Antibody Fv substitutions against the Veg protein

The target is the Veg protein from the Terrabacteria group.

Target sequence: MNISDIRDEIKSLVNKEIMLKVSGSRAKTTMMKGIVNEVYSNIFTVLVDGVNKSFTYADVAIGDVCIYHM

Starting Fv, numbered sequentially along each chain: VH: QVQLVQSGAEVKKPGASVKVSCKASGYTFDDFAINWVRQAPGQGLEWMGLIIVIVGETNYAQKLQGRVTMTTDTSTSTAYMELRSLRSDDTAVYYCARGLIFRGLDYWGQGTLVTVSS VL: DIQMTQSPSSLSASVGDRVTITCKASQNIHTRLGWYQQKPGKAPKRLIYSASRLSSGVPSRFSGSGSGTEFTLTISNLQPEDFATYYCQQDLDLPFTFGQGTKLEIK

Predicted complex (target, then binder):
């Protein structure tokens, strides 16, 4: 899926709870749960434990951010 | 190359339990969710629930809440679905299917027939 | 819960025909819709995901379209292997829900 396709799909999840698997450098994986908040041209935000965290659509496209339906 | 292989058919009496296995191969098991879908004879498809493999978190269809448990064993890349307090209307083919958001249910197991009769 | 309604419930057609199957959602599901083919005694097979995206290995005579609440699966140049039951499924919200199915039979 390309960037614009991913952005459109994330728009469908606004105000819905999701699980994210975030792969970092050095093989580190972080799991987080939050509510999709805002969708911008190149990033979207997820409210995680009261804090807005930003993610790029590019990271979703390459698999560095995996999203699961809750 | 992606493959989901399920355990064999089961015949049960009402009130019993059944546990169906689904062994995954050809992909990174932890990267996906496993969904369970059933189909009564001559009927359509009914989603039962899913498990997010890496964290073990589940979501079940409300009509099955309290009767179903979904688990995984990551060391064997195997998912399990247990349905308790079986009734005759639980007679169905039970499928496991791999899922990830935006992708649907891309690979399915071959199905497991569970027959519940008195 | 999001209800999915397919039409028609059954359809008779001949090899070479063009057929269209419709799926309606009870609320806006954007493009979160999949199409699945099932032959007797077999597991369902994903044909289309995200309303219009063709799964790998699926012939190009299959196409999906629609967004919001109305979706179509079109099969052009119908082949003998296309006679099966077709299901739509929304994957926007849990519980995921399927249409009741459309049985496509040879005329």
């Amino acid at each position: 899926m390309n960037i614009s396709d991913i952005r459109d799909e994330i728009k469908s999840l606004v105000n819905k709870e999701i699980m994210l698997k975030v792969s970092g450098s050095r093989a580190k994986t972080t799991m987080m749960k939050g509510i999709v908040n805002e969708v911008y041209s190149n990033i979207f935000t997820v409210l995680v434990d009261g804090v807005n965290k930003s993610f790029t659509y590019a990271d979703v496209a390459i698999g560095d951010v995996c999203i699961y339906h809750m | 190359q992606v493959q989901l292989v399920q355990s064999g058919a089961e015949v049960k009496k009402p009130g019993a339990s059944v546990k169906v296995s689904c062994k995954a191969s050809g992909y990174t098991f932890d990267d996906f969710a496993i969904n369970w879908v059933r189909q009564a004879p001559g009927q359509g498809l009914e989603w039962m629930g899913l498990i997010i493999v890496i964290v073990g978190e589940t979501n079940y269809a409300q009509k099955l809440q309290g009767r179903v448990t979904m688990t995984t064993d990551t060391s064997t890349s195997t998912a399990y679905m247990e349905l308790r307090s079986l009734r005759s209307d639980d007679t169905a083919v039970y499928y496991c299917a791999r899922g990830l958001i935006f992708r649907g249910l891309d690979y399915w197991g071959q199905g497991t027939l569970v027959t519940v009769s008195s | 819960d999001i209800q999915m309604t397919q039409s028609p419930s059954s359809l008779s057609a001949s090899v070479g025909d063009r057929v269209t199957i419709t799926c309606k959602a009870s609320q806006n599901i954007h493009t979160r819709l999949g199409w699945y083919q099932q032959k007797p005694g077999k597991a369902p097979k994903r044909l289309i995901y995200s309303a219009s995206r063709l799964s790998s290995g699926v012939p190009s005579r299959f196409s999906g379209s629609g967004s919001g609440t109305e979706f179509t699966l079109t099969i052009s140049n119908l082949q003998p292997e296309d006679f099966a039951t077709y299901y739509c499924q929304q994957d926007l919200d849990l519980p995921f829900t399927f249409g009741q199915g459309t049985k496509l039979e040879i005329k």

All structures here are computed, and every verdict on binding is a prediction drawn from a modeled interface, not a measurement.

Variant 1. VH Phe102 to Ala with VL Phe96 to Val ranks far worse than the starting design, which remains the current lead. Phe102, in CDR-H3, rests against target Met1, Glu9, Ile10 and Leu13, while Phe96, in CDR-L3, touches target His69. The variant yields no reliable complex. Replacing both rings with small side chains probably leaves gaps, though the losses cannot be separated.

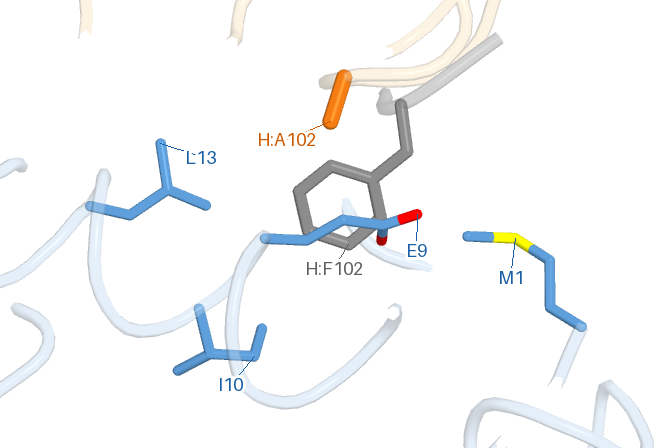
VH Phe102 to Ala beside target Met1, Glu9, Ile10 and Leu13, with the old side chain gray, the new one orange and target residues blue. Here and below, any dashes link polar atoms that lie close in one sampled model; some don't hold up in repeat predictions, and the text doesn't count them.

Variant 2. VH Ile54 to Glu with VH Ile101 to Tyr is predicted to boost binding. In CDR-H2, Glu54 keeps isoleucine's packing against target Lys21 and Met31 and adds a salt bridge to Lys21. In CDR-H3, Tyr101 still covers target Leu13, Ile67 and His69, but also reaches Glu9 and hydrogen-bonds to its backbone and to Ser12. Each plausibly helps by adding polar interactions while preserving packing. Both carry forward into the current lead.

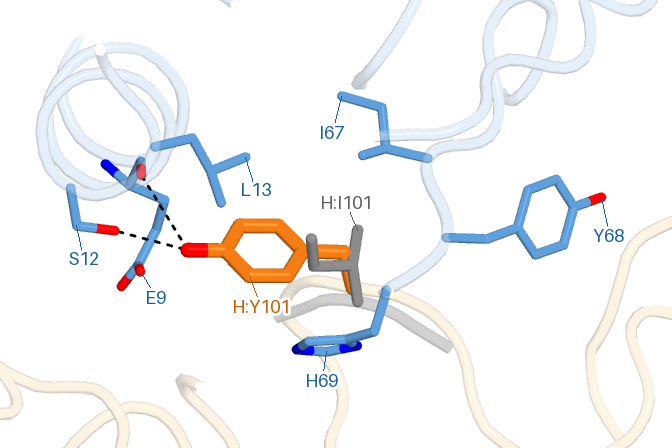
VH Ile101 to Tyr among target Glu9, Ser12, Leu13, Ile67, Tyr68 and His69.

Variant 3. VH Ile52 to Ala with VH Phe102 to Tyr is expected to hurt badly. In the current lead, Ile52 of CDR-H2 lies against target Met19 and Tyr68, and Phe102 against target Met1, Glu9 and Val60. No dependable pose emerges. Alanine may leave a cavity, or the added hydroxyl may lack room or a partner.

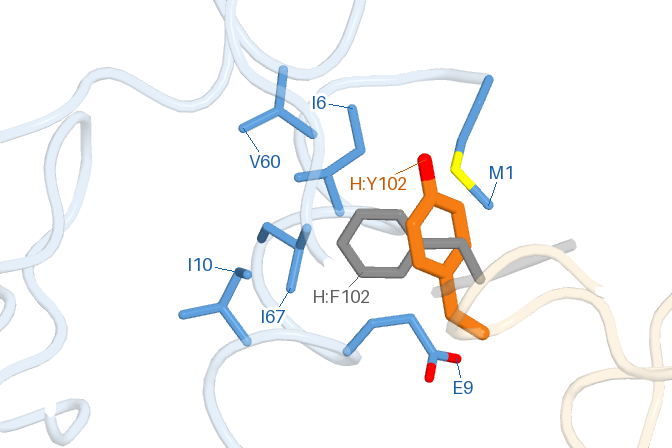
VH Phe102 to Tyr near target Met1, Ile6, Glu9, Ile10, Val60 and Ile67.

Variant 4. VH Asp30 to Gln with VH Phe102 to Arg ranks far worse, and the binder cannot be placed with confidence. Asp30, in CDR-H1, hydrogen-bonds to target Lys21 through its backbone, which glutamine could in principle also do. Arginine is the likelier problem, since it brings a charge to a largely nonpolar site.

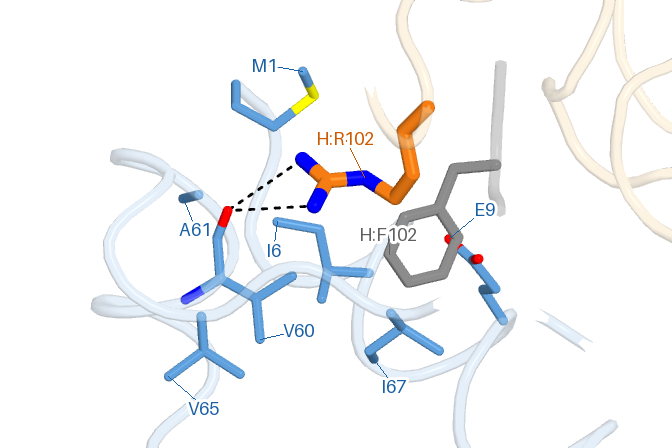
VH Phe102 to Arg near target Met1, Ile6, Glu9, Val60, Ala61, Val65 and Ile67.

Variant 5. VH Leu100 to Tyr with VL Asp93 to Lys is predicted to diminish binding sharply. Leu100, in CDR-H3, sits against target Cys66 and Tyr68, and Asp93, in CDR-L3, forms a salt bridge with target Lys16. With no trustworthy pose to inspect, repulsion between the lysines and crowding by the tyrosine are both reasonable guesses.

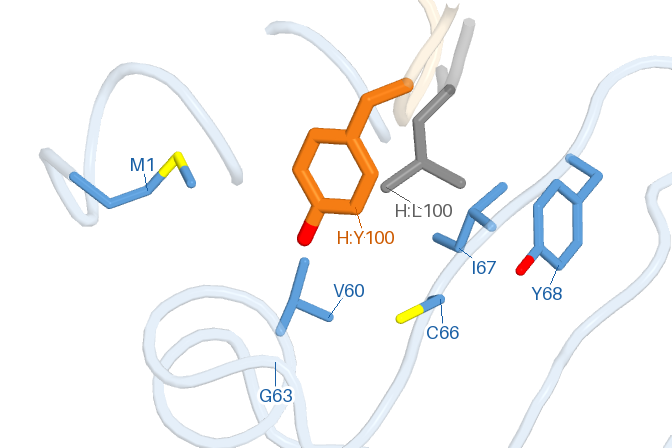
VH Leu100 to Tyr near target Met1, Val60, Gly63, Cys66, Ile67 and Tyr68.

Variant 6. VH Asp31 to Trp with VH Glu57 to Leu ranks far below the current lead. Trp31, in CDR-H1, keeps the backbone hydrogen bond to target Tyr68 but merely leans on target Lys21, where aspartate makes a salt bridge. Leu57, in CDR-H2, trades a salt bridge with target Lys33 for contact with Met70. Nonpolar packing seems a poor exchange for charge pairing on this lysine-bearing sheet.

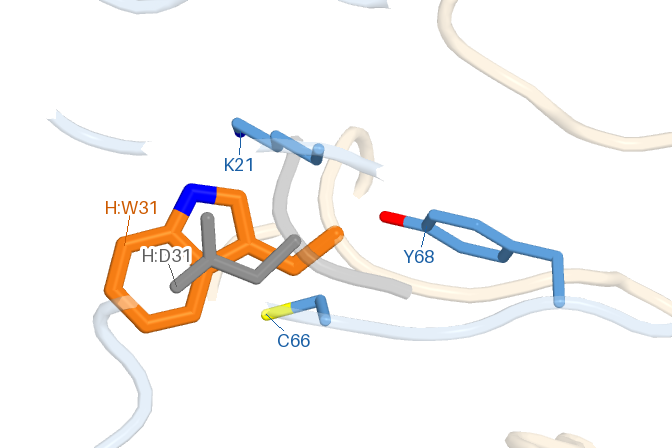
VH Asp31 to Trp beside target Lys21, Cys66 and Tyr68.

Variant 7. VH Tyr101 to Ile with VL Arg53 to Asn is expected to hurt. Isoleucine retains packing on target Leu13, Ile67 and His69 but gives up tyrosine's bonds to Glu9 and Ser12. In CDR-L2, arginine covers target Met1 and forms a salt bridge with Asp5, whereas asparagine only grazes them. Both shorter side chains loosen contact with the target's N-terminal helix, which may explain the decline.

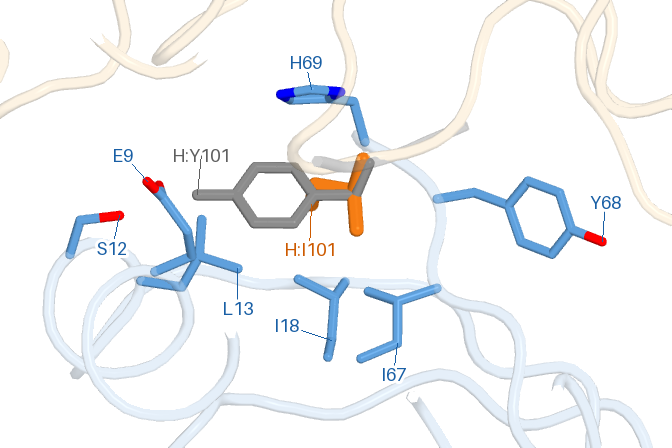
VH Tyr101 to Ile among target Glu9, Ser12, Leu13, Ile18, Ile67, Tyr68 and His69.

Variant 8. VH Leu100 to Ile with VL Arg53 to Phe ranks better, and both enter the current lead. Ile100 meets target Cys66 and Tyr68 just as leucine does. Phe53 forfeits the salt bridge to target Asp5 but keeps packing on Met1 and Asp5, while VH Tyr101 loses its bond to target Ser12. The contacts show no obvious gain; perhaps a rigid ring covers this spot more effectively than flexible arginine.

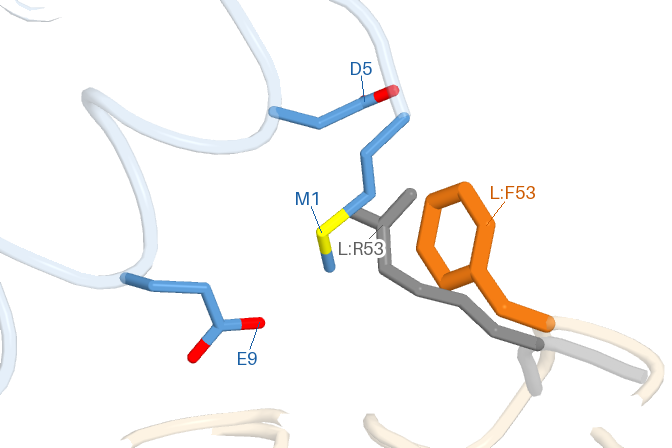
VL Arg53 to Phe beside target Met1, Asp5 and Glu9.

Variant 9. VH Asp30 to Asn with VH Phe32 to Gly, both in CDR-H1, is predicted to diminish binding greatly. Asn30 loses the backbone hydrogen bond to target Lys21, while position 32 only brushes target Tyr68 before and after. VH Glu54, Val55 and Ile100 also shed contacts. Phe32 may therefore support the surrounding loops, a job that flexible glycine would do poorly.

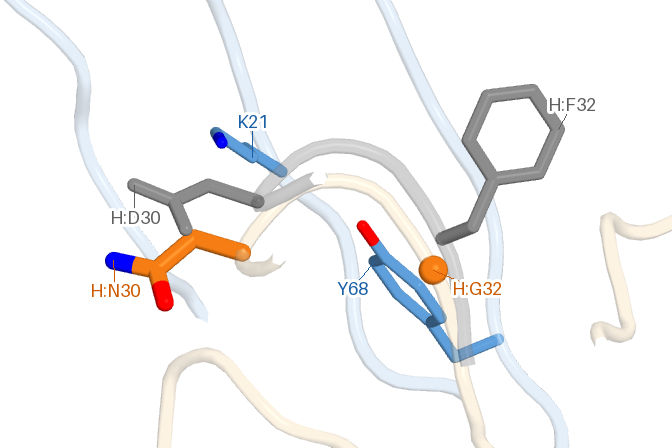
VH Asp30 to Asn and VH Phe32 to Gly near target Lys21 and Tyr68.

Variant 10. VH Ile100 to Met with VH Tyr101 to Ile ranks worse. Methionine makes no lasting target contact where isoleucine rests on Cys66 and Tyr68. Ile101 keeps its packing on target Leu13, Ile67 and His69 but loses Glu9 and the backbone pairing with Ile67. CDR-H3 appears less firmly seated.

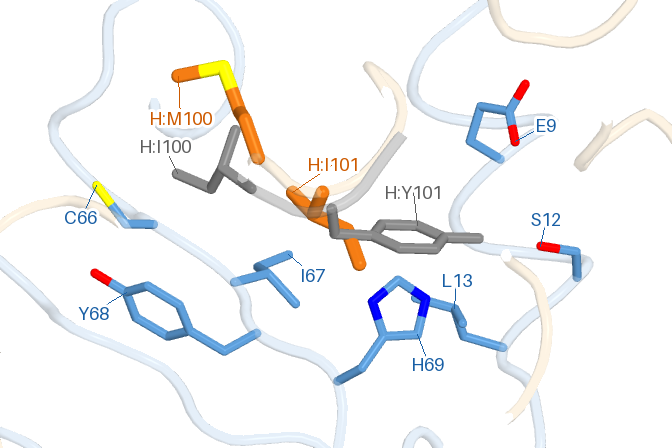
VH Ile100 to Met and VH Tyr101 to Ile near target Glu9, Ser12, Leu13, Cys66, Ile67, Tyr68 and His69.

Variant 11. VH Tyr101 to Asp with VL Leu94 to Val is expected to hurt severely. Aspartate hydrogen-bonds to the backbone of target Ile67 but loses all of tyrosine's packing. Val94, in CDR-L3, still reaches target Met70 but no longer His69. A small charged group probably suits the nonpolar patch around target Leu13 and Ile67 poorly, and both substitutions uncover His69.

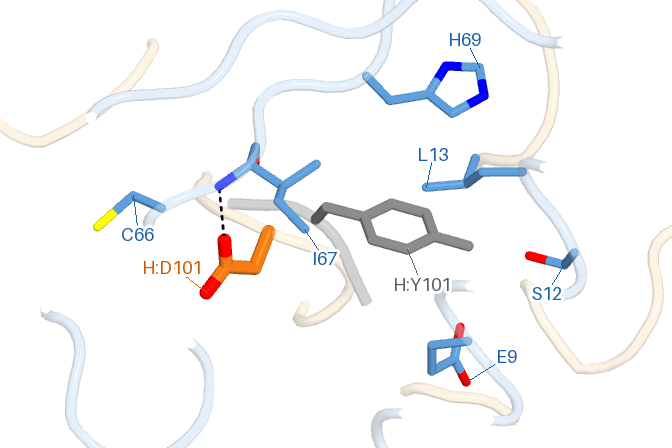
VH Tyr101 to Asp among target Glu9, Ser12, Leu13, Cys66, Ile67 and His69.

Variant 12. VH Ile52 to Leu with VL Asp91 to Glu ranks far worse and gives no credible complex. Ile52 packs against target Met19 and Tyr68, and the backbone of Asp91, in CDR-L3, hydrogen-bonds to target His69. Both substitutions preserve chemical character, so altered branching or length may be enough to upset the fit.

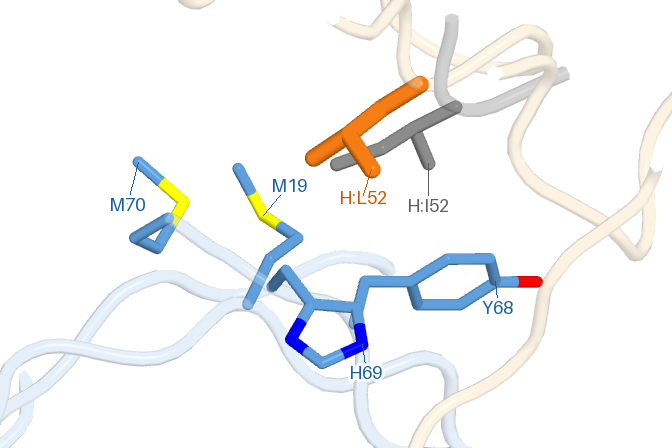
VH Ile52 to Leu near target Met19, Tyr68, His69 and Met70.

Variant 13. VL His30 to Asn with VL Leu94 to Val is predicted to diminish binding substantially. Asn30, in CDR-L1, touches target Ser12 as histidine does. Val94 loses target His69 and scarcely reaches Met70, and VH Tyr101 lets go of target Glu9. Together with variant 11, this suggests that valine is too short for the target's C-terminal tail, although it never appears alone.

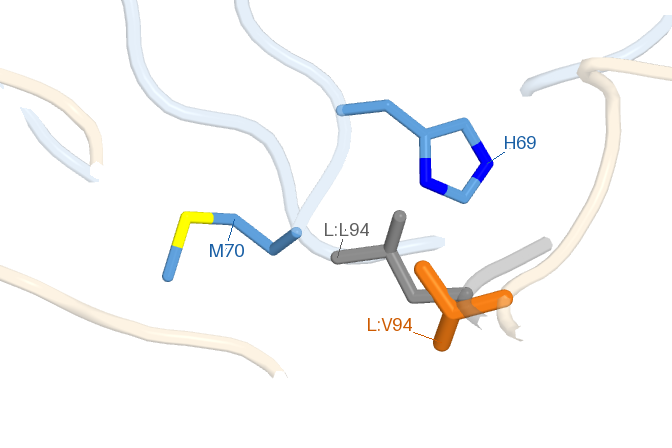
VL Leu94 to Val beside target His69 and Met70.

Variant 14. VH Tyr101 to Trp with VL Leu92 to Ile is expected to hurt. Tryptophan preserves contact with target Leu13, Ile67 and His69 but loses the packing and hydrogen bond at Glu9. In CDR-L3, Ile92 lies against target Lys16 as leucine does. The clearer change is at VH 101, where a larger ring apparently cannot stand in for tyrosine.

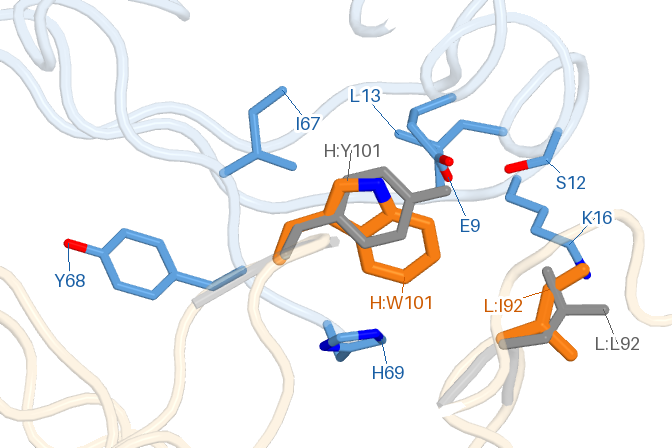
VH Tyr101 to Trp and VL Leu92 to Ile near target Glu9, Ser12, Leu13, Lys16, Ile67, Tyr68 and His69.

Variant 15. VH Glu57 to Thr with VL Arg32 to Trp ranks far worse. Threonine gives up the salt bridge to target Lys33. In CDR-L1, Trp32 loses arginine's salt bridge to target Glu9 but still packs there, adding contact with Leu13 and a hydrogen bond to Ser12. The lost pairing with Lys33 is shared with variant 6, making it a suspect, though tryptophan's bulk may also contribute.

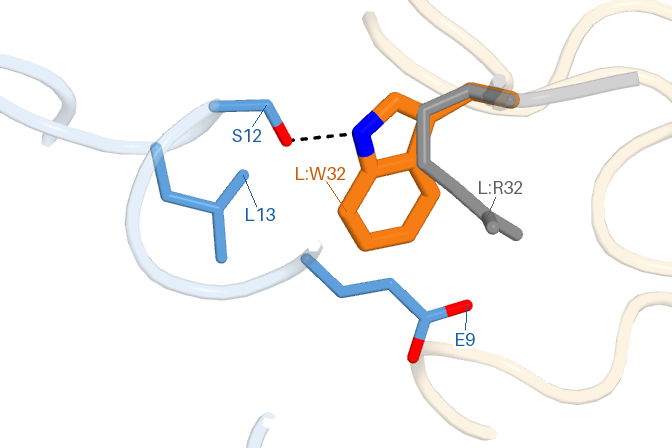
VL Arg32 to Trp beside target Glu9, Ser12 and Leu13.

Variant 16. VH Ile100 to Leu with VL Arg32 to Leu is expected to help, and the pair becomes part of the current lead. The restored Leu100 keeps target Tyr68 but not Cys66. Leu32 drops the salt bridge to target Glu9 and only skims Ser12 and Leu13. Meanwhile, VH Tyr101 leaves Glu9 and gains target Ile18 and Tyr68, and VH Phe102 exchanges target Met1 for Ile10. The benefit may be indirect, with CDR-H3 settling further onto nonpolar surface.

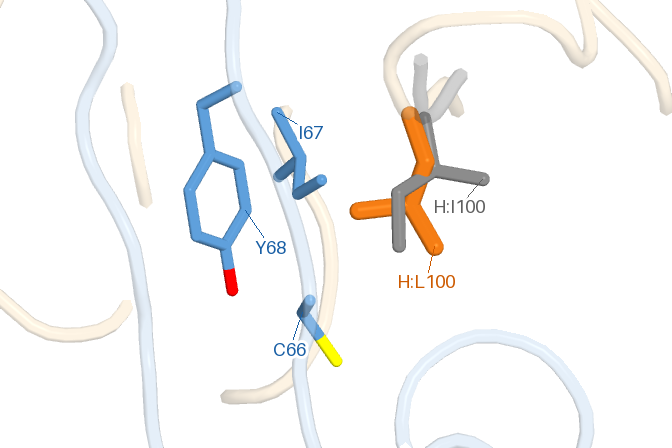
VH Ile100 to Leu beside target Cys66, Ile67 and Tyr68.

Variant 17. VH Phe102 to Ile with VL Asp93 to Glu is predicted to diminish binding steeply. Isoleucine touches target Glu9 but loses Ile10 and Leu13, whereas Glu93 preserves the salt bridge to target Lys16. The lost packing is the likelier cause, suggesting that position 102 needs the ring's shape as well as its hydrophobicity.

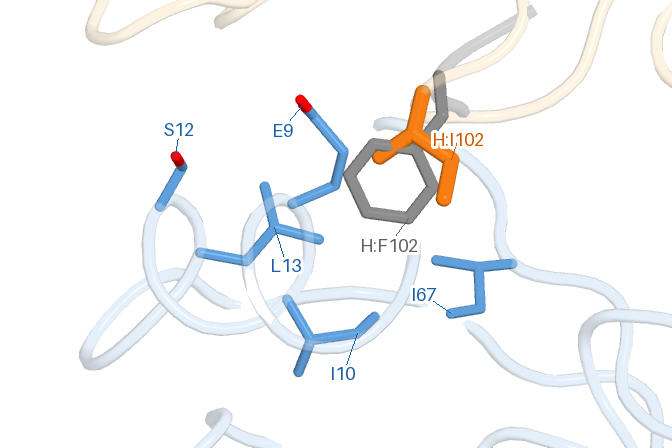
VH Phe102 to Ile near target Glu9, Ile10, Ser12, Leu13 and Ile67.

Variant 18. VH Tyr101 to Phe with VL Leu32 to Ser ranks far worse. Phenylalanine keeps most of tyrosine's contacts but loses target Ile18, and serine no longer skims target Leu13. VL Tyr49 also releases target Met1, and VL Asp91 loses a hydrogen bond to target His69. These modest changes do not fully explain so large a drop.

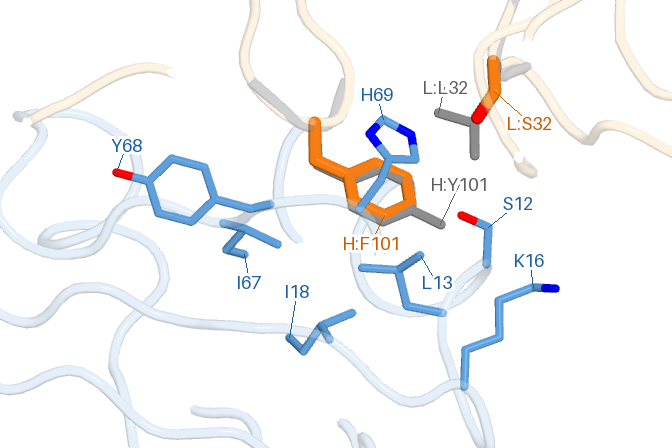
VH Tyr101 to Phe and VL Leu32 to Ser near target Ser12, Leu13, Lys16, Ile18, Ile67, Tyr68 and His69.

The best design overall is variant 16, which ranks far better than the start and has a confidently predicted interface. It carries VH Ile54 to Glu, VH Ile101 to Tyr, VL Arg32 to Leu and VL Arg53 to Phe.

Final Fv: VH: QVQLVQSGAEVKKPGASVKVSCKASGYTFDDFAINWVRQAPGQGLEWMGLIIVEVGETNYAQKLQGRVTMTTDTSTSTAYMELRSLRSDDTAVYYCARGLYFRGLDYWGQGTLVTVSS VL: DIQMTQSPSSLSASVGDRVTITCKASQNIHTLLGWYQQKPGKAPKRLIYSASFLSSGVPSRFSGSGSGTEFTLTISNLQPEDFATYYCQQDLDLPFTFGQGTKLEIK

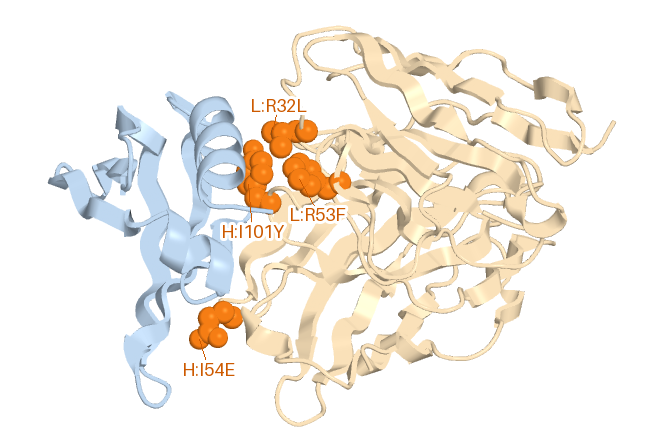
The whole final complex, with the target pale blue, the binder pale orange and side chains that differ from the start as orange spheres.

Because substitutions come in pairs, preferences at single positions remain inferences. At the center, the predictions favor VH Tyr101 over target Leu13, Ile18 and Ile67 to His69, and VH Phe102 against target Glu9, Ile10 and Leu13. Every variant replacing either ranks worse. Around the target's Met19 and C-terminal residues, they favor nonpolar side chains of the right shape: Ile at VH 52, Leu or Ile at VH 100, Leu at VL 94 and Phe at VL 96.

The target's lysines appear to want acidic partners: VH Asp31 and Glu54 for Lys21, VH Glu57 for Lys33, and VL Asp93 for Lys16. Along the N-terminal helix, however, Leu at VL 32 and Phe at VL 53 are together favored over the original arginines, while VH Arg103 pairs with target Glu9 in the final model.

The predictions argue against removing the lysines' acidic partners, putting charges at VH 101 or 102, shrinking the packing side chains, including VH Phe32, and placing small polar residues at VL 32 or 53.